Designing a minibinder against a prolyl 4-hydroxylase domain protein

Our starting design is an 86-residue helical minibinder that sits on its target mainly through helix 3, the following loop and helix 4. The target is a prolyl 4-hydroxylase alpha subunit Fe(2+) 2OG dioxygenase domain-containing protein from Pseudomonadota.

Target sequence: MSFLNSIQNQAKKHEFPFDHWEYNNALSDGAIEEIIKADIPDVSKHNLNYDGTRAIDGGAAEFREGIASGGEAIKFRCFVTKENEKKFPNLVKFIKELQSKEVHGTISKMIDRDLSNSYVRVEVICDREGFWLKPHCDIKEKLMSGLIFINNANESEDLGTDFYNEKLEKVKTVPYKNNYGYMFTSGPNTWHGMEKKKIVKERRCIQVNYVTFETDWKVL

Starting binder: GVIMVKNFELDEVKKILNKLVVKHEDTDDPEEKEKILEQIESVAQQVVKYYGKEEGKKLLRKIINDIDSVLPFGSSALIEAYKKLS

Computed backbone of the complex, before any changes:
């Protein structure tokens, strides 16, 4: 099933608390398997704690599929890049769909944001017990933001993304359903995050962005 | 003072820029924010000087993506500094 089919035929627009779209059946089975099998370190095995950002105790650092430097803060995500594309052949196919004029043109019309001359970014994520993310709005350079959830471990559906009103009260949680996604365009009222919630095993997803800054994946 | 980069390894440059980005976001005084932005720009220029334009910009692109994914609010300041290298 193509990503284009998901967003054209299965996407629903929601206007509360801000404009966003939710959709089903976003990824191929091969892409889902790649996300499940991605080797992303467990924070607790490194004597670290989540601090409400993606930076872990003592500042920001990055983990890249076993390339983490000793003595550095560890980031529990990895980008799909041209350096590691052989590990993620199906996610690369998904990225190539996002780069295509048909897909980014469709999304551009849906969210009313010009995506020409933008870049695609896909991050593979595995969050574990203790994870939380403070309420925030994305920077203007993120033209489109969204997650696609992979709930193969039968985790609670409340592990999705929390949306907040302008008073920073939680008013919606996008459900953490398997192969279920959402998207929105950045704006001053797009408050989102995740309260600390019970994660029994793991919370896997990908983050999908169109951005104005350079990545390996320029749109066509 | 002026931050002088002494170790140009990716992780060391990223640590410096991350601290500056966080400081920039945590500072409300426009004059102090501008001083921090100038330090971000200086670090970016030092990276390009050390590695050359092509390789320095490649390293900075990796850092932009890493910092943006780490900090939920991202870093417009670092992105603007990168654009000025063009």
């Amino acid at each position: 099933m193509s990503f284009l089919n998901s967003i054209q035929n299965q996407a629903k627009k929601h206007e509360f608390p801000f404009d966003h779209w939710e959709y089903n059946n976003a990824l191929s089975d091969g892409a889902i398997e790649e996300i499940i099998k991605a080797d992303i370190p467990d924070v607790s095995k490194h004597n670290l704690n989540y601090d409400g950002t993606r930076a872990i105790d003592g500042g920001a650092a990055e983990f890249r599929e076993g390339i983490a430097s000793g003595g550095e803060a560890i980031k529990f995500r990895c980008f799909v890049t041209k350096e590691n594309e052989k590990k993620f052949p199906n996610l690369v196919k998904f990225i190539k769909e996002l780069q295509s004029k048909e897909v980014h043109g469709t999304i551009s019309k849906m969210i009313d944001r010009d995506l020409s001359n933008s870049y695609v970014r896909v991050e593979v994520i595995c969050d574990r017990e203790g994870f939380w993310l403070k309420p925030h709005c994305d920077i203007k350079e993120k033209l489109m933001s969204g997650l696609i959830f992979i709930n193969n471990a039968n985790e609670s559906e409340d592990l999705g993304t929390d949306f907040y009103n302008e008073k920073l009260e939680k008013v919606k949680t996008v459900p953490y359903k398997n192969n279920y996604g959402y998207m929105f365009t950045s704006g001053p009222n797009t408050w989102h995050g995740m309260e600390k919630k019970k994660i029994v095993k793991e919370r896997r997803c990908i983050q999908v962005n169109y951005v104005t800054f350079e990545t390996d994946w320029k749109v066509l | 003072g002026v931050i002088m980069v002494k170790n140009f390894e990716l992780d060391e440059v990223k640590k410096i820029l991350n601290k500056l980005v966080v400081k920039h976001e945590d500072t409300d005084d426009p004059e102090e924010k501008e001083k921090i932005l100038e330090q971000i720009e200086s670090v970016a220029q030092q990276v390009v000087k050390y590695y050359g334009k092509e390789e320095g910009k490649k390293l900075l692109r990796k850092i932009i993506n890493d910092i943006d994914s780490v900090l939920p609010f991202g870093s417009s300041a670092l992105i603007e500094a990168y654009k000025k290298l063009s």

Helix 3 lies across the target's Phe79, Phe213 and Arg121. The binder's Val70 pairs its backbone with that of the target's Arg54, and helix 4 reaches the target's Glu141. All the structures and binding outcomes we will see are computer predictions, with nothing measured. Each step mutates the current lead, the best design so far, and is compared with it.

Step 1. We begin with Asp68Leu in helix 3, where the aspartate forms salt bridges with the target's Arg121 and Lys142 and packs against its Phe213. The mutation is predicted to destabilize the complex severely, and no reliable binding pose emerges. Leucine probably leaves those positive charges without a partner.

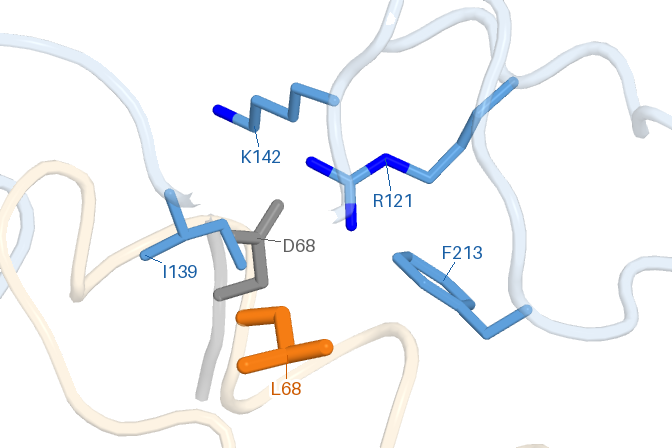
Asp68Leu near the target's Arg121, Lys142 and Phe213, with the old side chain gray, the new one orange and target residues blue. Only one of the repeated predictions is pictured each time, with dashes for its possible hydrogen bonds; the description keeps to bonds found in a majority of the models.

Step 2. Next come Arg61Lys and Asn65Thr, both in helix 3. Arg61 makes a salt bridge with the target's Glu214, while Asn65 hydrogen-bonds to its Arg121 and rests on Phe79 and Phe213. Affinity is expected to be greatly reduced, and the binder's placement becomes uncertain. Threonine may be too short to replace the amide, though either mutation could be responsible.

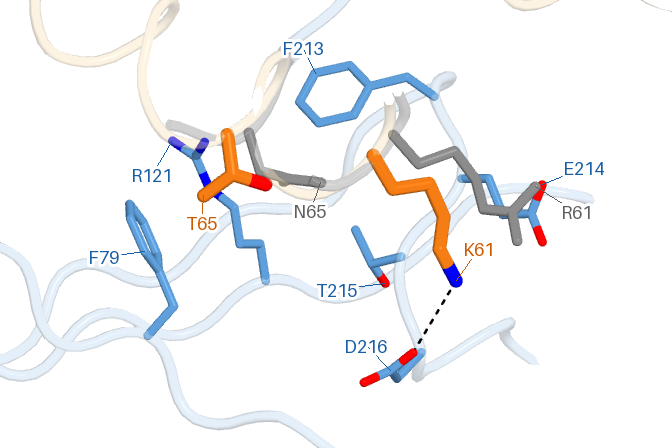
Arg61Lys and Asn65Thr with the target's Phe79, Arg121, Phe213 and Glu214.

Step 3. Arg61Tyr replaces the same arginine, and Ser69Trp replaces a helix 3 serine that touches the target's Phe79 and hydrogen-bonds to its Glu123. Together they are predicted to destabilize the complex greatly, leaving no credible pose. An indole may simply not fit in the serine's space.

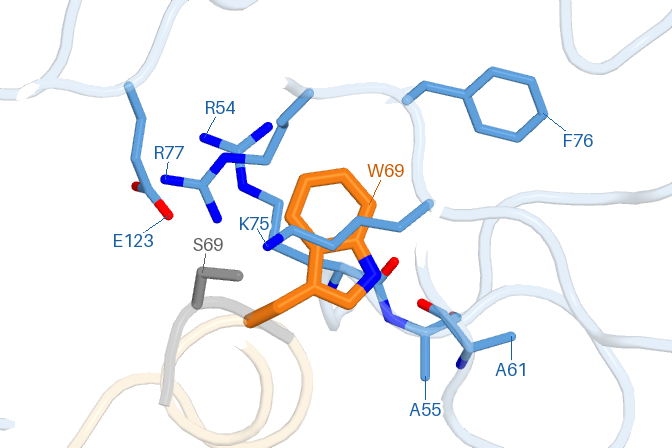
Ser69Trp, laid onto the earlier pose, near the target's Arg54, Arg77 and Glu123.

Step 4. Now we try Lys15Ile in helix 1 and Tyr82Arg in helix 4. The lysine has no consistent target contact, and the tyrosine only grazes the target's Glu214. A large reduction in affinity is expected, with no dependable pose. These sparse contacts do not explain it.

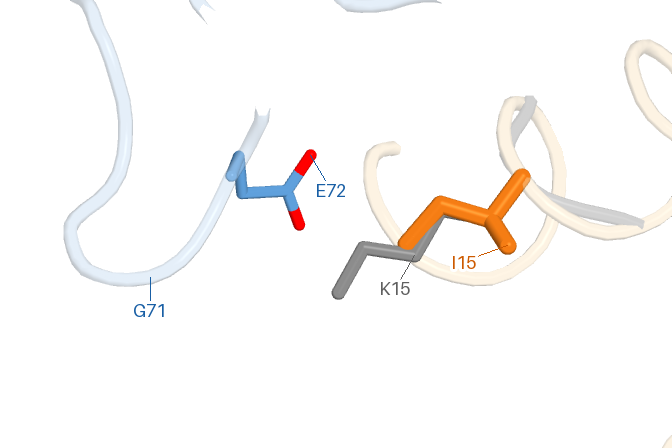
Lys15Ile, laid onto the earlier pose, beside the target's Gly71 and Glu72.

Step 5. Asp68Gln and Ser69Gln alter the neighbors that engage the target's Arg121, Lys142 and Glu123. The pair is predicted to destabilize the complex sharply, and the docking is unreliable. Glutamine is polar, but it likely lacks the charge needed at 68 and may be too long at 69.

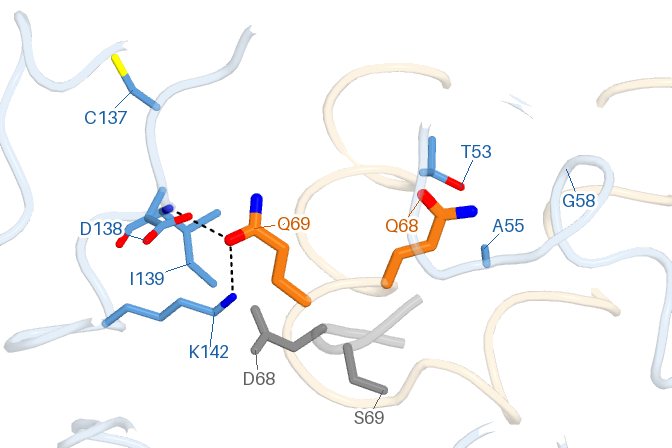
Asp68Gln and Ser69Gln with the target's Thr53, Asp138, Ile139 and Lys142.

Step 6. Arg61Tyr returns, giving up the bridge to the target's Glu214, alongside Asp66Tyr, where the helix 3 aspartate brushes the target's Phe79. We expect greatly reduced affinity, and no pose can be trusted. Crowding by either ring is plausible.

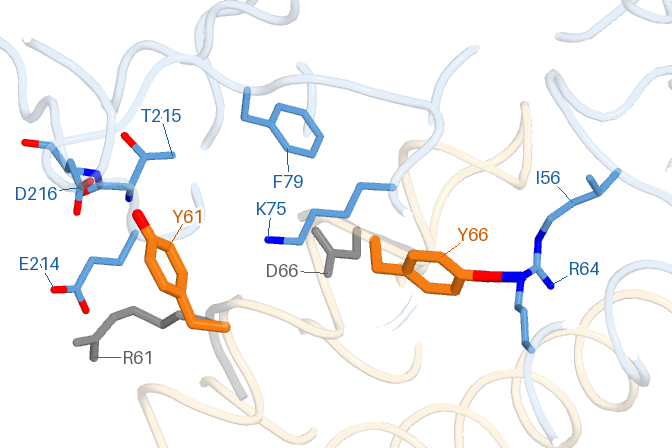
Arg61Tyr and Asp66Tyr near the target's Lys75, Phe79 and Glu214.

Step 7. In helix 1 we make Lys15His and Asn18His. Lys15 has no stable partner, and Asn18 just reaches the target's Gly59 and Ala60. These mutations are predicted to stabilize the complex greatly, and they give us a new current lead. The binder shifts, its Val70 stops packing on the target's Ala55, and neither histidine makes a lasting contact. The benefit may be indirect, through how helix 1 sits.

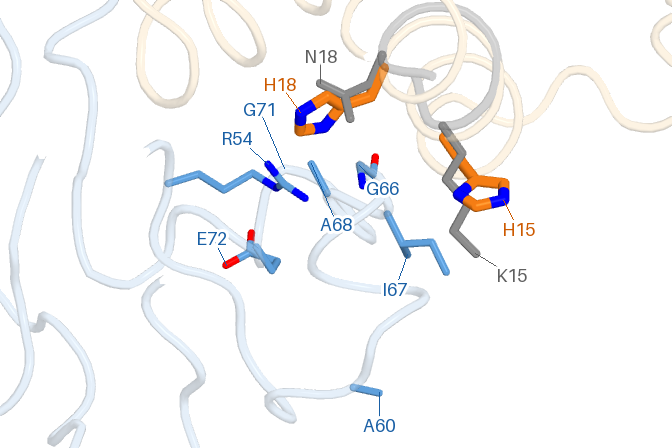
Lys15His and Asn18His near the target's Ala60, Ile67 and Glu72.

Step 8. Asn65Trp and Gly74Phe add two aromatic rings. Asn65 now hydrogen-bonds to the target's Arg121 and the backbone of its Glu214, while Gly74, in the loop, skims the target's Ile139. The expected reduction in affinity is large, and no convincing pose remains. Tryptophan probably breaks those bonds, and phenylalanine could strain the loop.

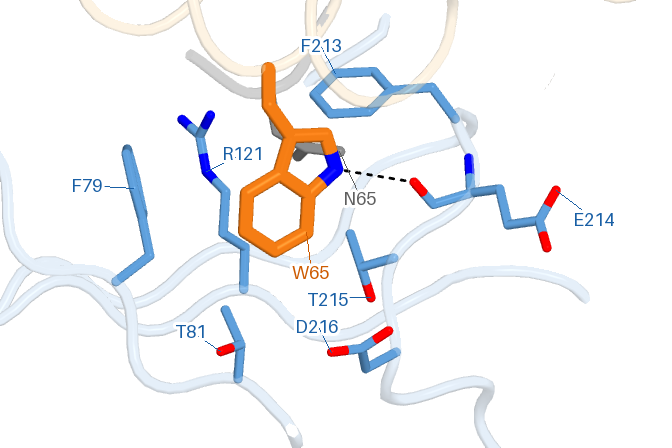
Asn65Trp among the target's Phe79, Arg121, Phe213 and Glu214.

Step 9. Back in helix 1, Asp11Glu lengthens a residue lying against the target's Gly70, and His15Lys restores the lysine at a position with no regular contact. This is predicted to destabilize the complex strongly. The binder moves, Glu11 grazes the target's Glu62, Lys15 still has no partner, and Val70 regains the target's Ala55. The result fits a preference for histidine over lysine at 15, but neither step isolates that position.

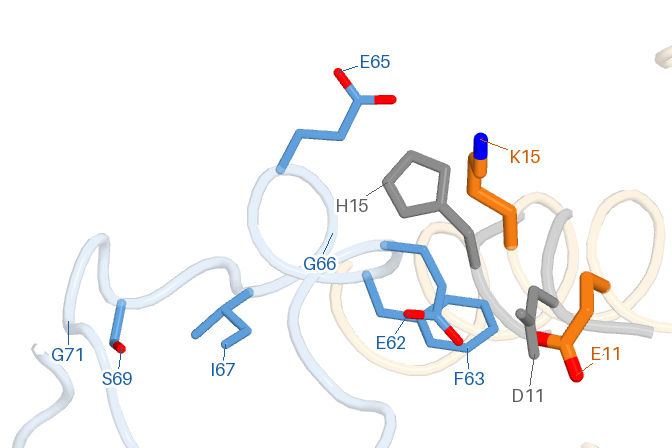
Asp11Glu and His15Lys near the target's Glu62, Phe63 and Ile67.

Step 10. Consider Ser69Phe with Gly74Phe. The serine contacts the target's Arg77, Phe79 and Glu123, and the glycine lies at the edge of its Ile139. Affinity is expected to be sharply reduced, with the binding mode unresolved. Bulk at either position may push the surfaces apart.

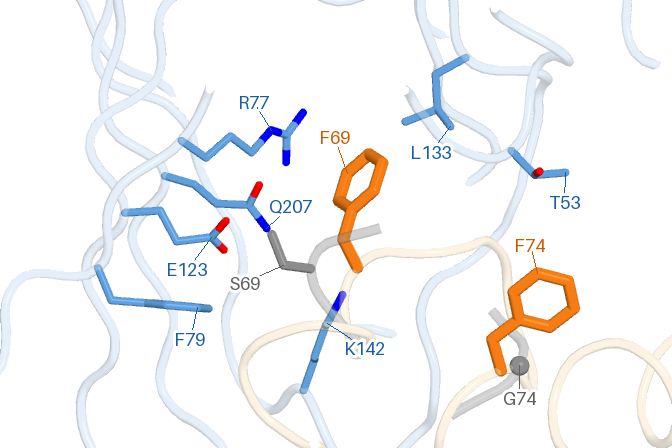
Ser69Phe and Gly74Phe, laid onto the earlier pose, with the target's Arg77, Phe79 and Glu123.

Step 11. Arg61Asn, on its own, replaces the arginine that packs and pairs with the target's Glu214. It is predicted to stabilize the complex, and we carry it forward. Asparagine keeps the packing without the salt bridge, so that bridge appears dispensable. A compact polar residue may cost less to hold in place than a long, flexible one.

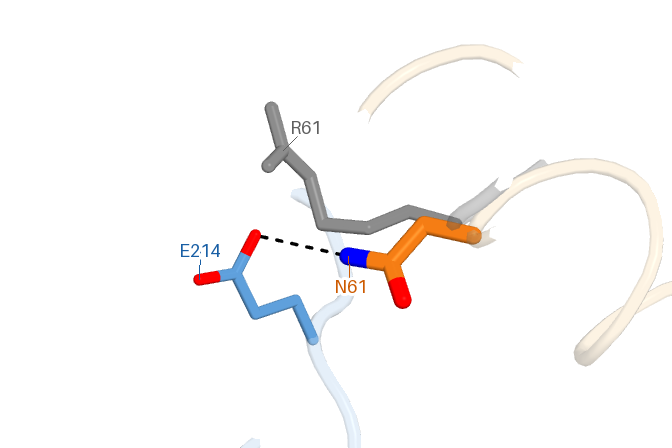
Arg61Asn beside the target's Glu214.

Step 12. Lys19Arg and Asp68Glu both preserve charge. Lys19, in helix 1, brushes the target's Phe63, and Asp68 bridges its Arg121 and Lys142. The pair is expected to reduce affinity. Arg19 finds no steady partner, Glu68 keeps the target's Phe213 but loses its salt bridges, and Ser69 lets go of the target's Glu123. The extra methylene probably misplaces the carboxylate.

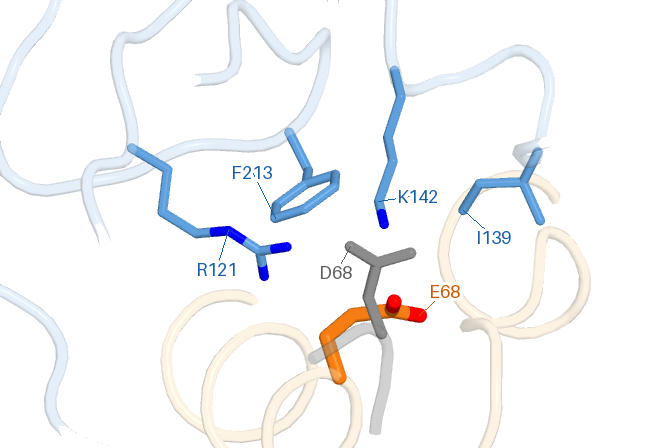
Asp68Glu with the target's Arg121, Lys142 and Phe213.

Step 13. We combine Glu12Tyr, at a helix 1 residue grazing the target's Ser69, with Ser69Ala, at the binder serine bonded to the target's Glu123. They are predicted to destabilize the complex. Tyr12 packs on the target's Phe63 and Ala69 still meets its Phe79, but the hydrogen bond is gone and Asn61 loses the target's Glu214. The missing hydroxyl may outweigh the new packing.

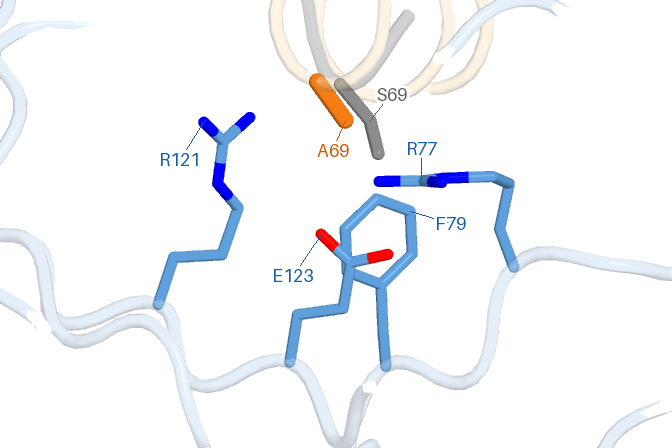
Ser69Ala near the target's Arg77, Phe79 and Glu123.

Step 14. Ser75Ala changes a loop residue in marginal contact with the target's Ile139. Predicted affinity is essentially unchanged, so we keep the current lead. Alanine makes the same light contact, while Lys14 picks up the target's Phe63 and Val70 its Arg77. This hydroxyl seems to contribute little.

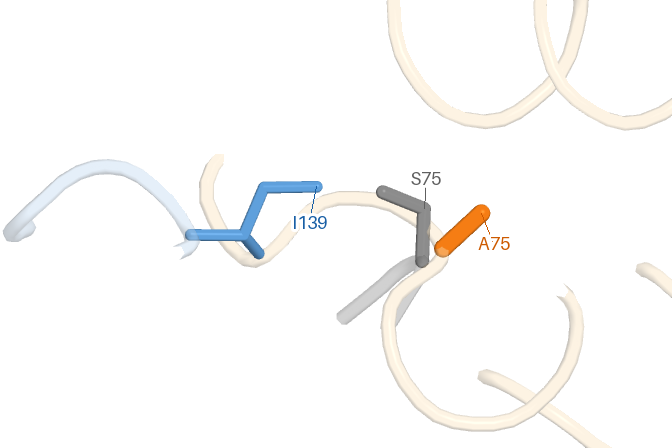
Ser75Ala next to the target's Ile139.

Step 15. Leu10Met and Lys14Glu change helix 1 residues that have no persistent target contact in the current lead. The pair is expected to enhance affinity, and both are kept. Met10 has no steady partner either, and Glu14 actually sits near a like charge, the target's Glu62. As the binder shifts, its Asp11, Val70 and Pro72 gain packing on the target's Ile67, Arg77 and Thr53 respectively, while its Phe73 leaves the target's His136. This reseating may explain the gain.

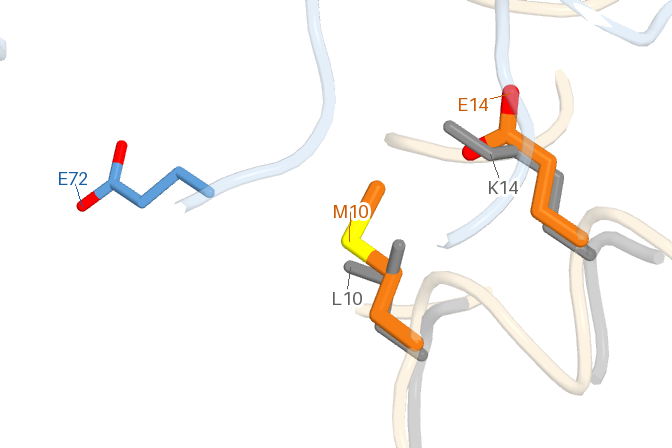
Leu10Met and Lys14Glu, shown with the target's Glu72.

Step 16. Asn65Lys and Ser69Glu put charges into helix 3, replacing residues that hydrogen-bond to the target's Arg121 and Arg77 respectively and both touch its Phe79. Severe destabilization of the complex is predicted, without a trustworthy pose. Lysine could be repelled by the target's Arg121, and glutamate by its Glu123.

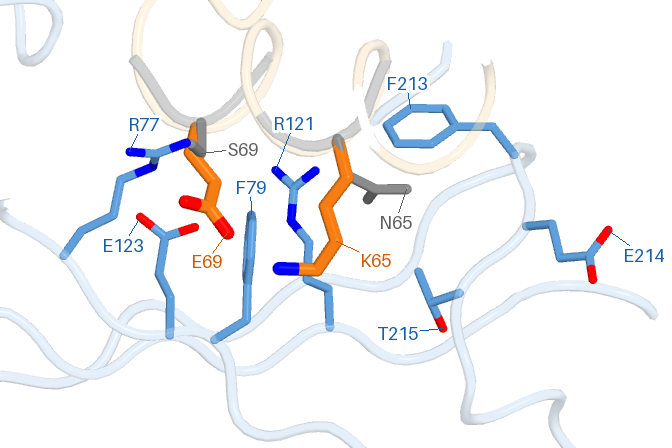
Asn65Lys and Ser69Glu, laid onto the earlier pose, near the target's Arg77, Arg121 and Glu123.

Step 17. Ile64Glu replaces a helix 3 residue resting on the target's Phe213, and Pro72Ala a loop residue against its Thr53 and His136. These are expected to reduce affinity greatly, and the binder has no well-defined placement. Both likely sacrifice nonpolar packing, and alanine may also loosen the loop.

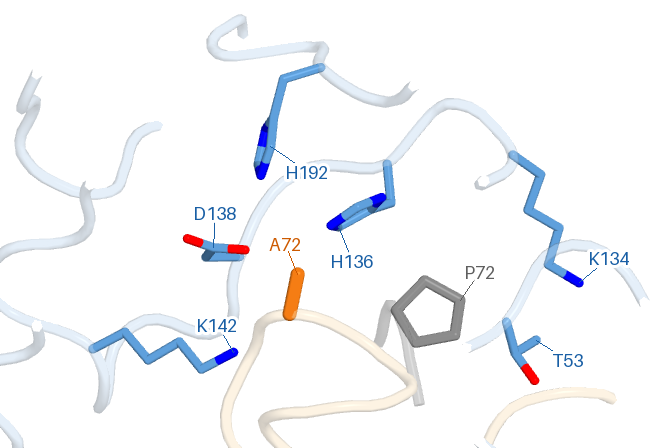
Pro72Ala, laid onto the earlier pose, near the target's Thr53, Lys134 and His136.

The best design is therefore the one from step 15, carrying Leu10Met, Lys14Glu, Lys15His, Asn18His and Arg61Asn. Its interface is modelled with confidence, and its expected affinity is greatly enhanced over the start.

Final binder: GVIMVKNFEMDEVEHILHKLVVKHEDTDDPEEKEKILEQIESVAQQVVKYYGKEEGKKLLNKIINDIDSVLPFGSSALIEAYKKLS

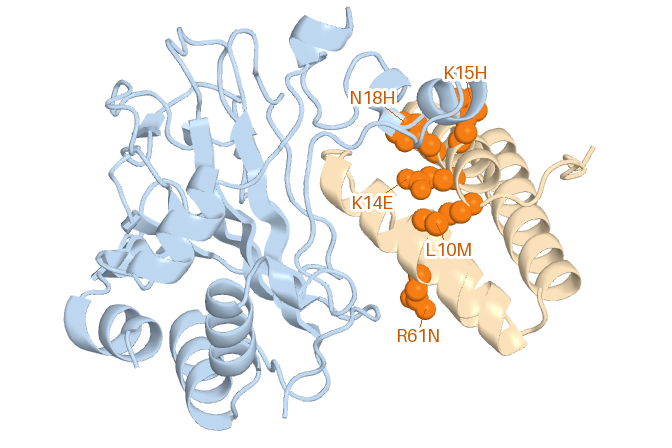
The final complex, with the target pale blue, the binder pale orange and the side chains that differ from the start as orange spheres.

So what does this target want? The predictions favor a closely fitted helix 3, with aspartate at 68 facing the target's Arg121 and Lys142 and small hydrogen-bonding residues, Asn65 and Ser69, beside its Phe79. Asparagine is preferred to arginine at 61. The binder's Ile64 and Ile79 give nonpolar cover to the target's Phe213, and its Asp66 pairs with the target's Lys75 and Arg77. Val70 and Pro72 hold the target's loops around Arg54 and His136, while Ser76 and Glu80 reach its Glu141 and Lys140.

The predictions argue against neutralizing or lengthening Asp68, putting bulk or charge at 65 and 69, placing a large ring at 74, and giving up the packing at 64 and 72, though most of this evidence comes from paired mutations. In helix 1 they favor His15 with His18 and Met10 with Glu14, which seem to help by adjusting how the whole binder sits.